The starting design is a nanobody of 119 residues that sits against a TF-B3 domain-containing protein from Malvaceae, touching it with all three CDRs. Residues are numbered sequentially along each chain, not by an antibody scheme.

Target sequence: MASFTKELSEVDAKKQMAIPSNFVEHLPSHGGGNTIYLPVVDVDGKVWRFGYYTRSGENSQYPKPVFQGDWHQFVKAKKLVAGDQIIFRIERDAAGHERYTIAAQKPTKLFGHVLDWGKEF

Starting design: EVQLVESGGGLVKPGGSLRLSCAASGFTVSNYHLAWFRQAPGKEREFVSKILSSGLTFYADSVKGRFTISRDNAKNSLYLQMNSLRAEDTAVYYCARQTPGIVYLDYIWGQGTLVTVSS

In silico complex, binder last:
């Protein structure tokens, strides 16, 4: 249904991943708090609990929602670095259950330029 | 305890209108994304409309221009105004609040209210 693709920055890979602001409408509300934990399933079927966090300042003109929590362990487990890419998706199964899925891709480079993205892992 | 109670369903002729209500308790509606789903006999439950905590609204293509989702924060309630009803709108309509589950994005569901569109 909805997805975003993001090439990871240094901050995304080392600290916390900034969520594209146009994707926030597809994520659950925080329910009056600052953090909720989303179950996110990878290509191998492992469930990661990403911390979906928005800094305080609910009237901020420039909110900065991020993934943290298991995001750090996902990056470590998948050996992701800046310049790698992730694809985050909302999927529905035949029973109508919605879930978040994530995949990663390594770039294939020639002369320092990305020619293609590798298989999803 | 979180509860959602739908009302306002009934029998209506094609081309008619109906307004569904959902009284929420145990949480503040303005803090959550809320939705209407429906399930016709023998079919899977399907998305109808959603209102985000921000107030932004979304609609399934099959109901755009005919249905309007709204909420009343003072009454802690969600509404679905259904106009230009068609036979294919016949279903049990459910009010829902989204919540993360263990593997899936779960919903807290009401018991549903039946809408029958028939001559």

In CDR1, N31, Y32 and H33 lie along the target's L27–G32 stretch, while L52 and F58 of CDR2 rest against the target's helical E25. In CDR3, P100 meets target P28, and Y104 and L105 follow the target's H97–Y100 strand, where L105 shares a main-chain hydrogen bond with target E98. These structures and all the effects below are computed predictions, plausible but untested by experiment. Each variant is made from, and compared with, the best design so far, called the working design.

The first variant carries D106→E in CDR3, where the aspartate has no lasting contact with the target. The substitution is expected to enhance affinity and enters the working design. The glutamate finds no steady partner either, and binder H33 loses its packing against target P28, so the contacts do not explain the gain.

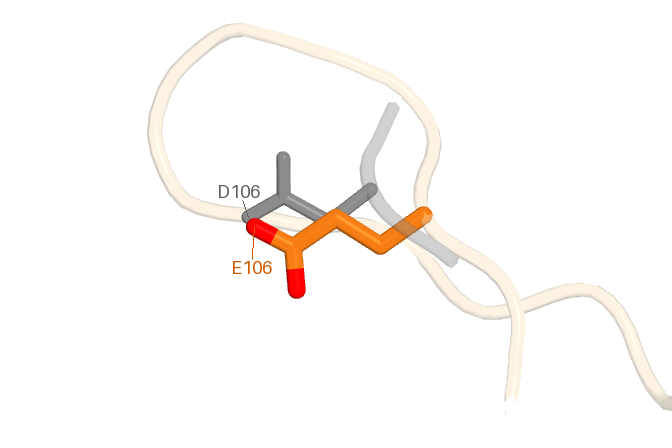
D106→E is shown with the old side chain in gray and the new in orange; target residues, blue in these close-ups, are too distant to be drawn here. Each close-up shows one of several predicted models, with close polar atoms joined by dashes; some don't hold up in repeat predictions, and the text doesn't count them.

The next variant combines Y32→S, K50→H, Y104→N and L105→I. Binder Y32 touches target G31, and K50 in CDR2 hydrogen-bonds to the backbone of target E25. Y104 bonds to target D93 and, with L105, covers the target's H97–Y100 strand. The combination is predicted to be very harmful and is discarded. The binder can no longer be placed reliably, perhaps because all three CDRs are disturbed at once, and no single substitution can be blamed.

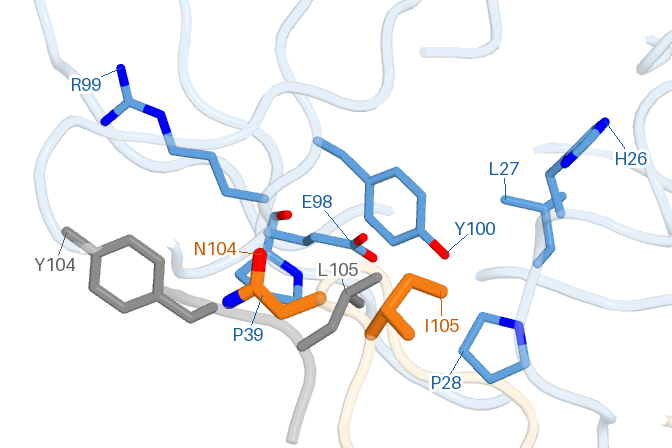
L105→I and Y104→N are laid onto the earlier pose, near target P28, E98, R99 and Y100.

H33→L replaces a CDR1 histidine that lies against target S29 and forms a backbone hydrogen bond with it. Affinity is expected to fall sharply, so histidine stays. No dependable pose emerges. Since leucine has the same backbone, the loss probably reflects a need for the flat, polar imidazole beside this target loop.

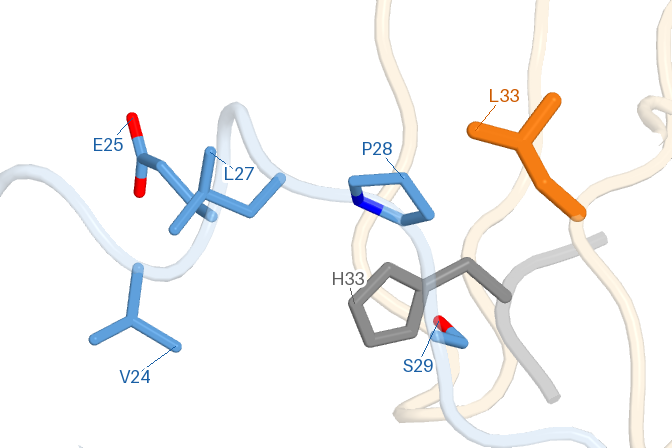
H33→L is shown with target E25, L27, P28 and S29.

In CDR3, P100→N alters a proline nestled against target P28 and L38. This is predicted to be very harmful and is not kept. The complex cannot be modelled with confidence, but a plausible reason is that a polar amide is costly to bury between nonpolar side chains.

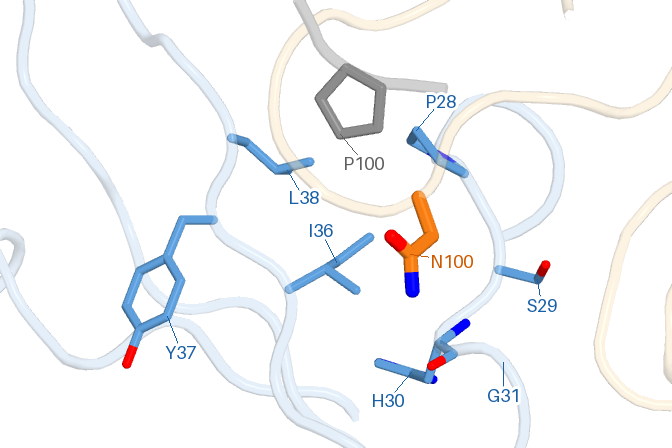
P100→N is laid onto the earlier pose, beside target P28, I36, Y37 and L38.

Y32→Q removes the CDR1 ring that touches target G31. The substitution is predicted to be harmless but no help, and the working design is unchanged. Glutamine has no steady contact, and binder N31 lets go of target G31 and G32. New CDR2 contacts may compensate: K50 forms a salt bridge with target E98, L52 reaches target H26, and S53 bonds to the backbone of target S29.

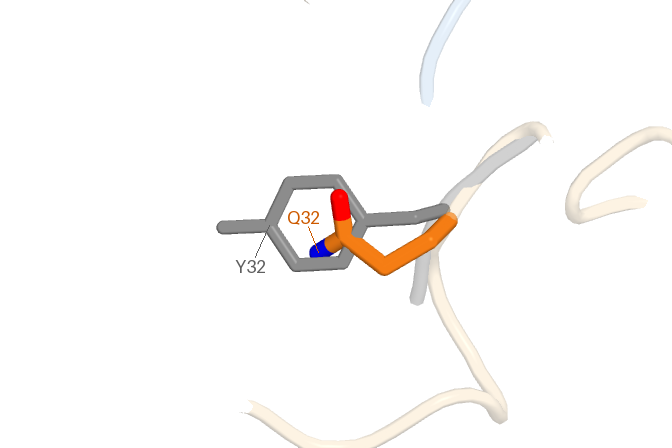
Y32→Q is shown with the old binder laid onto the new pose and no target residue near enough to draw.

P100→I and I102→E come together in CDR3. The proline contacts target P28 and L38, whereas I102 only grazes target P39 and V47. The pair is expected to enhance affinity, and both are carried forward. I100 sits against target P28 and P39, and E102 makes a backbone hydrogen bond to target R49. Binder H33 also regains target P28, and V103 meets target R99. An aliphatic side chain should suit the two prolines, and an acid may be welcome near arginine, although no salt bridge appears. The two contributions cannot be separated.

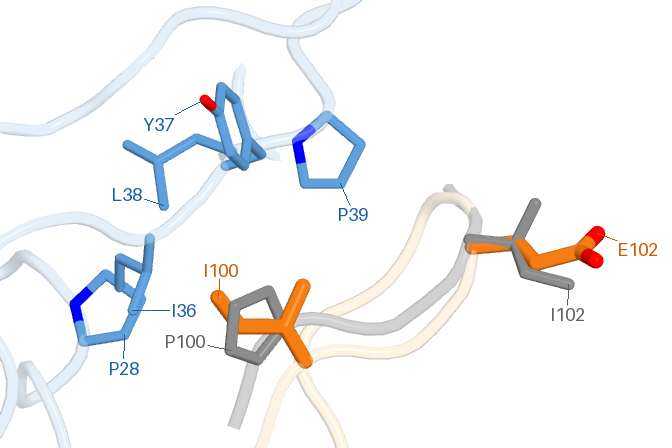
P100→I and I102→E are shown with target P28, I36, L38 and P39.

L105→I changes the branching of the residue that pairs with the backbone of target E98 and lies against target E98 and Y100. It is predicted to be helpful and joins the working design. Isoleucine keeps those contacts and adds target I90, while binder I100 now reaches target Y100. Fuller hydrophobic packing around an intact backbone bond is the likely reason.

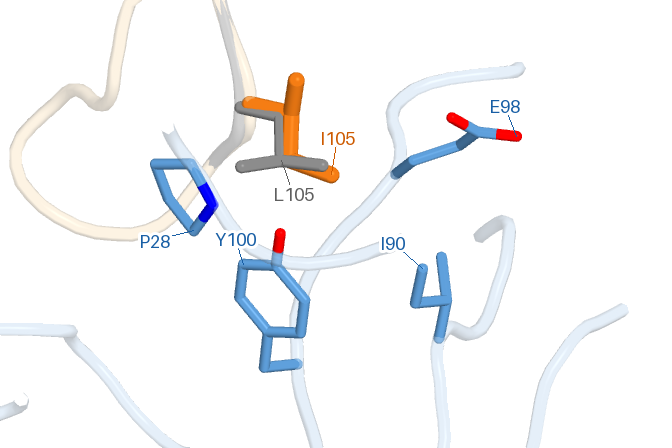
L105→I is shown among target P28, I90, E98 and Y100.

Another variant pairs Y32→H with Y104→R. The first tyrosine touches target G31; the second bonds to target D93 and lies along target H97 and R99. The pair is expected to reduce affinity and is set aside. R104 keeps that packing, forms a salt bridge with target D93 and bonds to target H97, but H32 only brushes target S29 and G31, and binder V103 loses target R99. The lost packing may outweigh the new polar contacts, though neither substitution is tested alone.

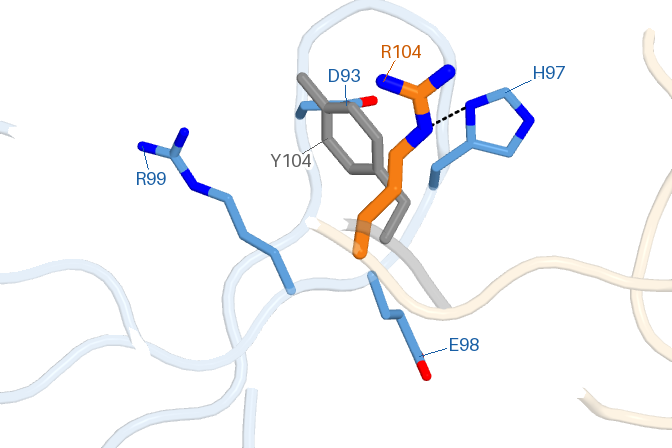
Y104→R is shown with target D93, H97, E98 and R99.

L56→S and F58→E in CDR2 are then combined with Y104→R and I105→L in CDR3. Beforehand, L56 has no steady partner, F58 rests on target E25, Y104 engages target D93, H97 and R99, and I105 contacts target I90, E98 and Y100. The set is expected to enhance affinity and becomes the working design.

The binder shifts on the target. S56 hydrogen-bonds to target E25, and E58 forms a salt bridge with target R92, despite lying near the like charge of target E98. R104 lies against target H97 and R99 without bonding to D93, and L105 keeps its backbone bond but gives up target I90. Binder H33 gains a bond to the backbone of target E25, framework F37 and F47 meet target G96 and R92 respectively, and N31 releases target G31 and G32. A more polar CDR2 plausibly suits this charged surface, but the gain belongs to the whole set and does not show that leucine is preferable at binder position 105.

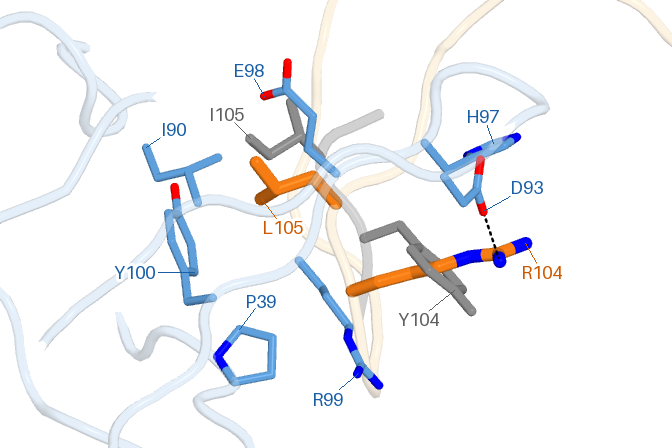
Y104→R and I105→L are shown with target I90, D93 and H97 through Y100.

The following variant carries Y32→S, H33→L, V103→M and E106→S. In the shifted pose, Y32 touches target H30, and H33 bonds to the backbone of target E25 and L27. V103 skims target P39, V41, V47 and R99, and E106 just reaches target H97. A large reduction in affinity is expected, and the variant is dropped. M103 settles against target V47, but neither serine holds a contact, and L33 makes only glancing contact with target E25–P28. Loss of the histidine's hydrogen bonds is a likely contributor, given the earlier result for H33→L alone.

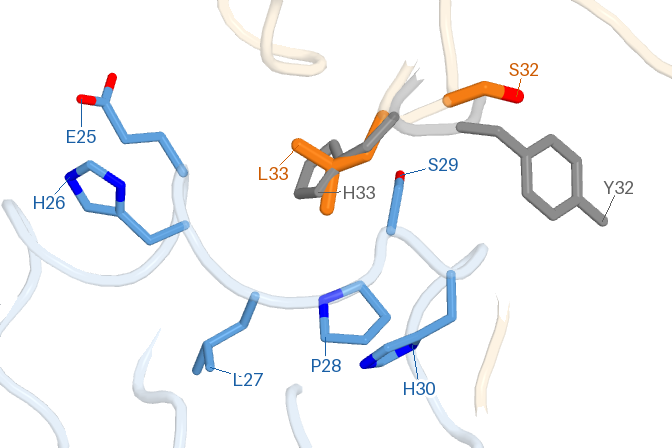
H33→L and Y32→S are shown beside target E25 through H30.

E58→D shortens the CDR2 acid that pairs with target R92 and lies close to target E98. Predicted affinity is essentially unchanged, and glutamate is retained. Aspartate preserves the salt bridge without the close approach to E98, which suggests that the charge matters more here than the exact reach.

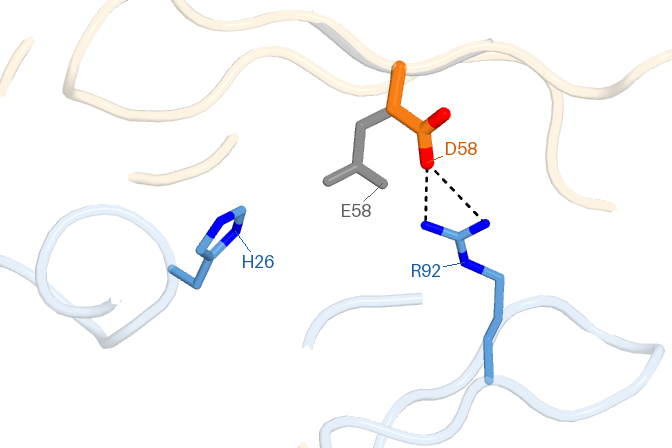
E58→D is shown with target H26 and R92.

Y107→N replaces a CDR3 ring that has only marginal contact with target G96, H97 and E98. It is predicted to be harmless, though without benefit, and is not adopted. Asparagine merely brushes target H97, consistent with a peripheral position that contributes little.

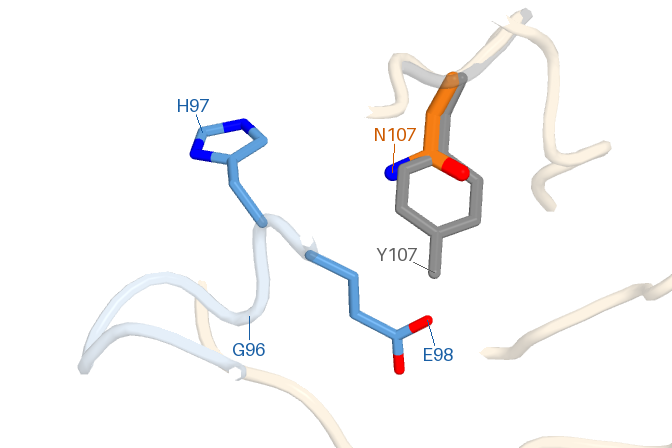
Y107→N is shown with target G96, H97 and E98.

H33→N and R104→Q alter the histidine bonded to the backbone of target E25 and L27 and the arginine lying along target H97 and R99. Together they are predicted to be harmful, and neither is kept. Q104 preserves the arginine's packing, whereas N33 loses the hydrogen bonds and scarcely reaches target L27 and P28. The contacts point toward position 33, where asparagine may be polar enough but too short, although the lost charge at 104 could also matter.

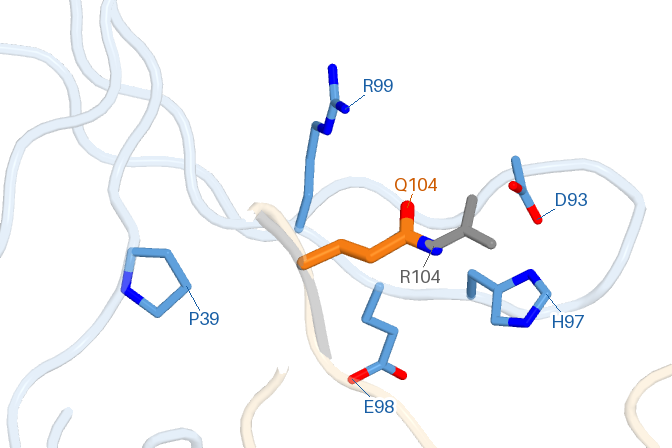
R104→Q is shown with target D93, H97, E98 and R99.

I100→F puts an aromatic ring where the binder's isoleucine meets target P28 and P39. This is expected to reduce affinity greatly, so isoleucine remains. Phenylalanine contacts target P28, I36 and L38 but leaves P39, and binder V103 gains target V47. The ring may be too bulky to sit comfortably here, even though it finds new neighbours.

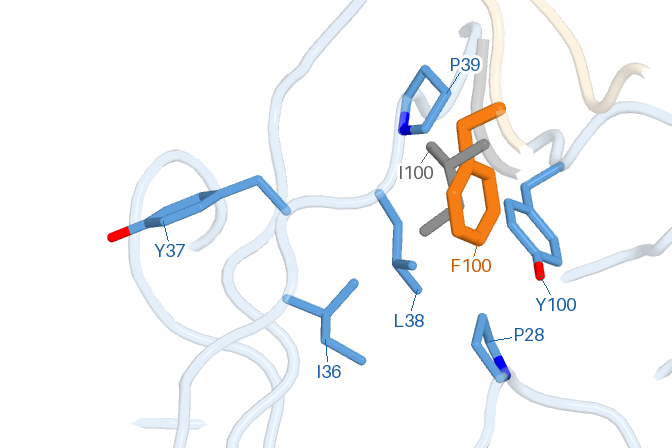
I100→F is shown among target P28, I36, L38 and P39.

L52→F is next combined with R104→Y. The CDR2 leucine rests against target E25 and H26, and the arginine against target H97 and R99. The variant is predicted to be very harmful and is abandoned. Both new rings keep those partners, Y104 adds target E98, and binder Y32 gains target G31. However, framework F37 and F47 come away from target G96 and R92. Because tyrosine served at 104 in earlier working designs, extra bulk at 52 is a reasonable suspect, but tyrosine may also fit the shifted pose less well.

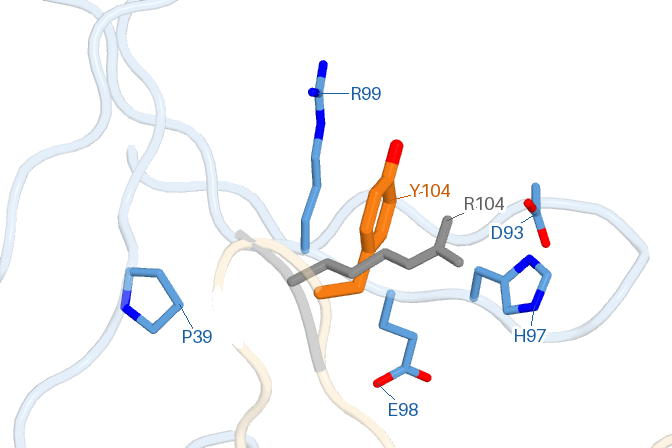
R104→Y is shown beside target D93, H97, E98 and R99.

With I100→W, an indole replaces the isoleucine lying against target P28 and P39. Affinity is expected to drop steeply, and the working design stands. Tryptophan touches both prolines and adds target I36, so lost contacts do not account for the result. As with phenylalanine, excess size is the likely difficulty.

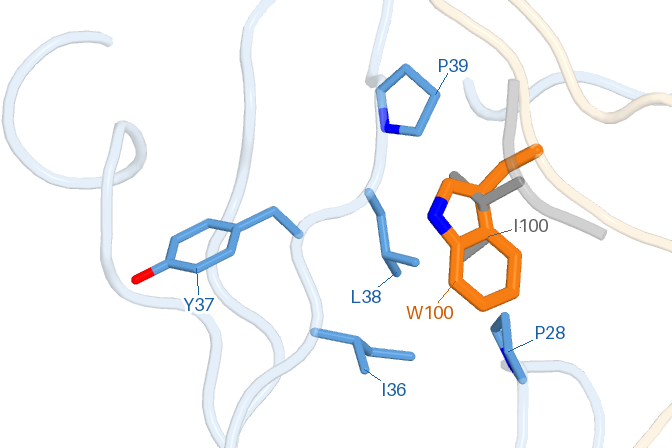
I100→W is shown with target P28 and I36 through P39.

I100→L exchanges the same isoleucine, still against target P28 and P39, for its isomer. The substitution is predicted to be neutral and is not carried forward. Leucine contacts target L38 instead of the prolines, and binder V103 picks up target V47. The patch appears to accept a medium-sized aliphatic group in more than one arrangement.

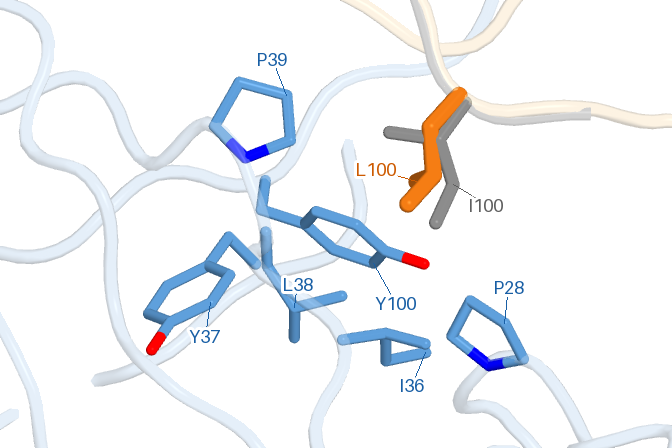
I100→L is shown with target P28, I36, L38, P39 and Y100.

In CDR2, S56→N replaces the serine that hydrogen-bonds to target E25. No appreciable change in affinity is expected, and serine stays. Asparagine bonds to the same glutamate, although binder L52 loses target H26. Either small hydrogen-bond donor seems adequate.

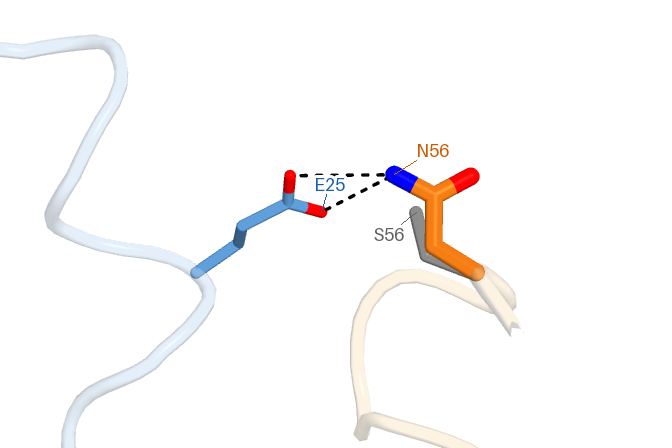
S56→N is shown with target E25.

Y32→H and V103→N change the tyrosine resting on target H30 and the valine loosely bordering target P39, V41, V47 and R99. The pair is predicted to be harmless but offers no gain, and is not adopted. H32 has no persistent contact, while N103 lies against target V47. Both positions may be tolerant, or small opposing effects may cancel.

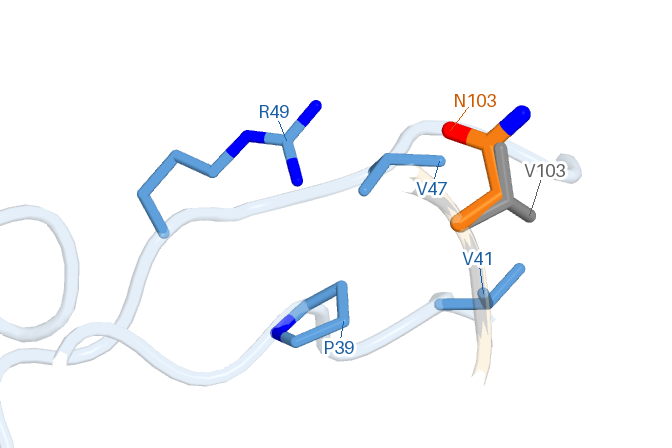
V103→N is shown with target P39, V41, V47 and R49.

The best design overall is therefore the working design carrying L56→S, F58→E, P100→I, I102→E, Y104→R and D106→E, with position 105 returned to leucine. Its interface is modelled with confidence, and its affinity is expected to be greatly enhanced over that of the starting design.

Final design: EVQLVESGGGLVKPGGSLRLSCAASGFTVSNYHLAWFRQAPGKEREFVSKILSSGSTEYADSVKGRFTISRDNAKNSLYLQMNSLRAEDTAVYYCARQTIGEVRLEYIWGQGTLVTVSS

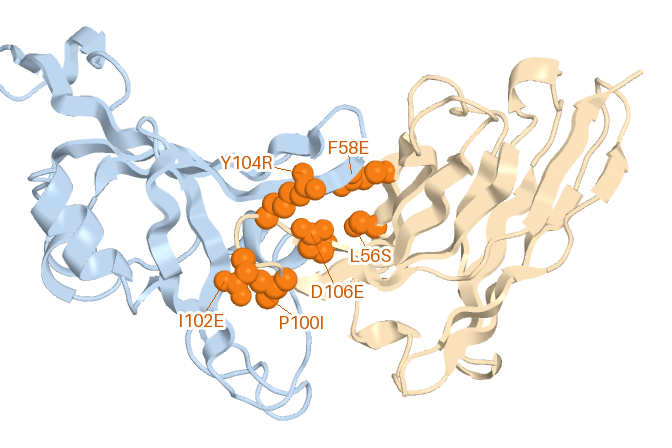
The final complex is shown with the target in pale blue, the binder in pale orange and the side chains that differ from the start as orange spheres.

Against this target, the predictions favor a binder that satisfies exposed backbone and covers a small nonpolar patch without overfilling it. Histidine is preferred at binder position 33, where it bonds to the backbone of target E25 and L27. Position 100 calls for a medium aliphatic side chain, isoleucine or leucine, against the patch formed by target P28, L38 and P39. Position 105 pairs with the backbone of target E98 and sets a branched hydrophobe against target Y100; isoleucine is favored in the only direct comparison, made before the pose shifts. Beside it, position 104 lays a long or flat side chain along target H97 and R99.

Around this core, the predictions favor a polar CDR2, with a small donor at 56 for target E25, an acid at 58 for target R92, and K50 opposite target E98, in a pose that brings framework F37 and F47 into contact. Binder positions 32 and 107, and perhaps 103, leave room for variation. The predictions argue against replacing H33, against asparagine or a large aromatic ring at 100, and against combining phenylalanine at 52 with tyrosine at 104. Added contacts alone are a poor guide on this surface, where a bulkier side chain can touch more of the target and still lower predicted affinity.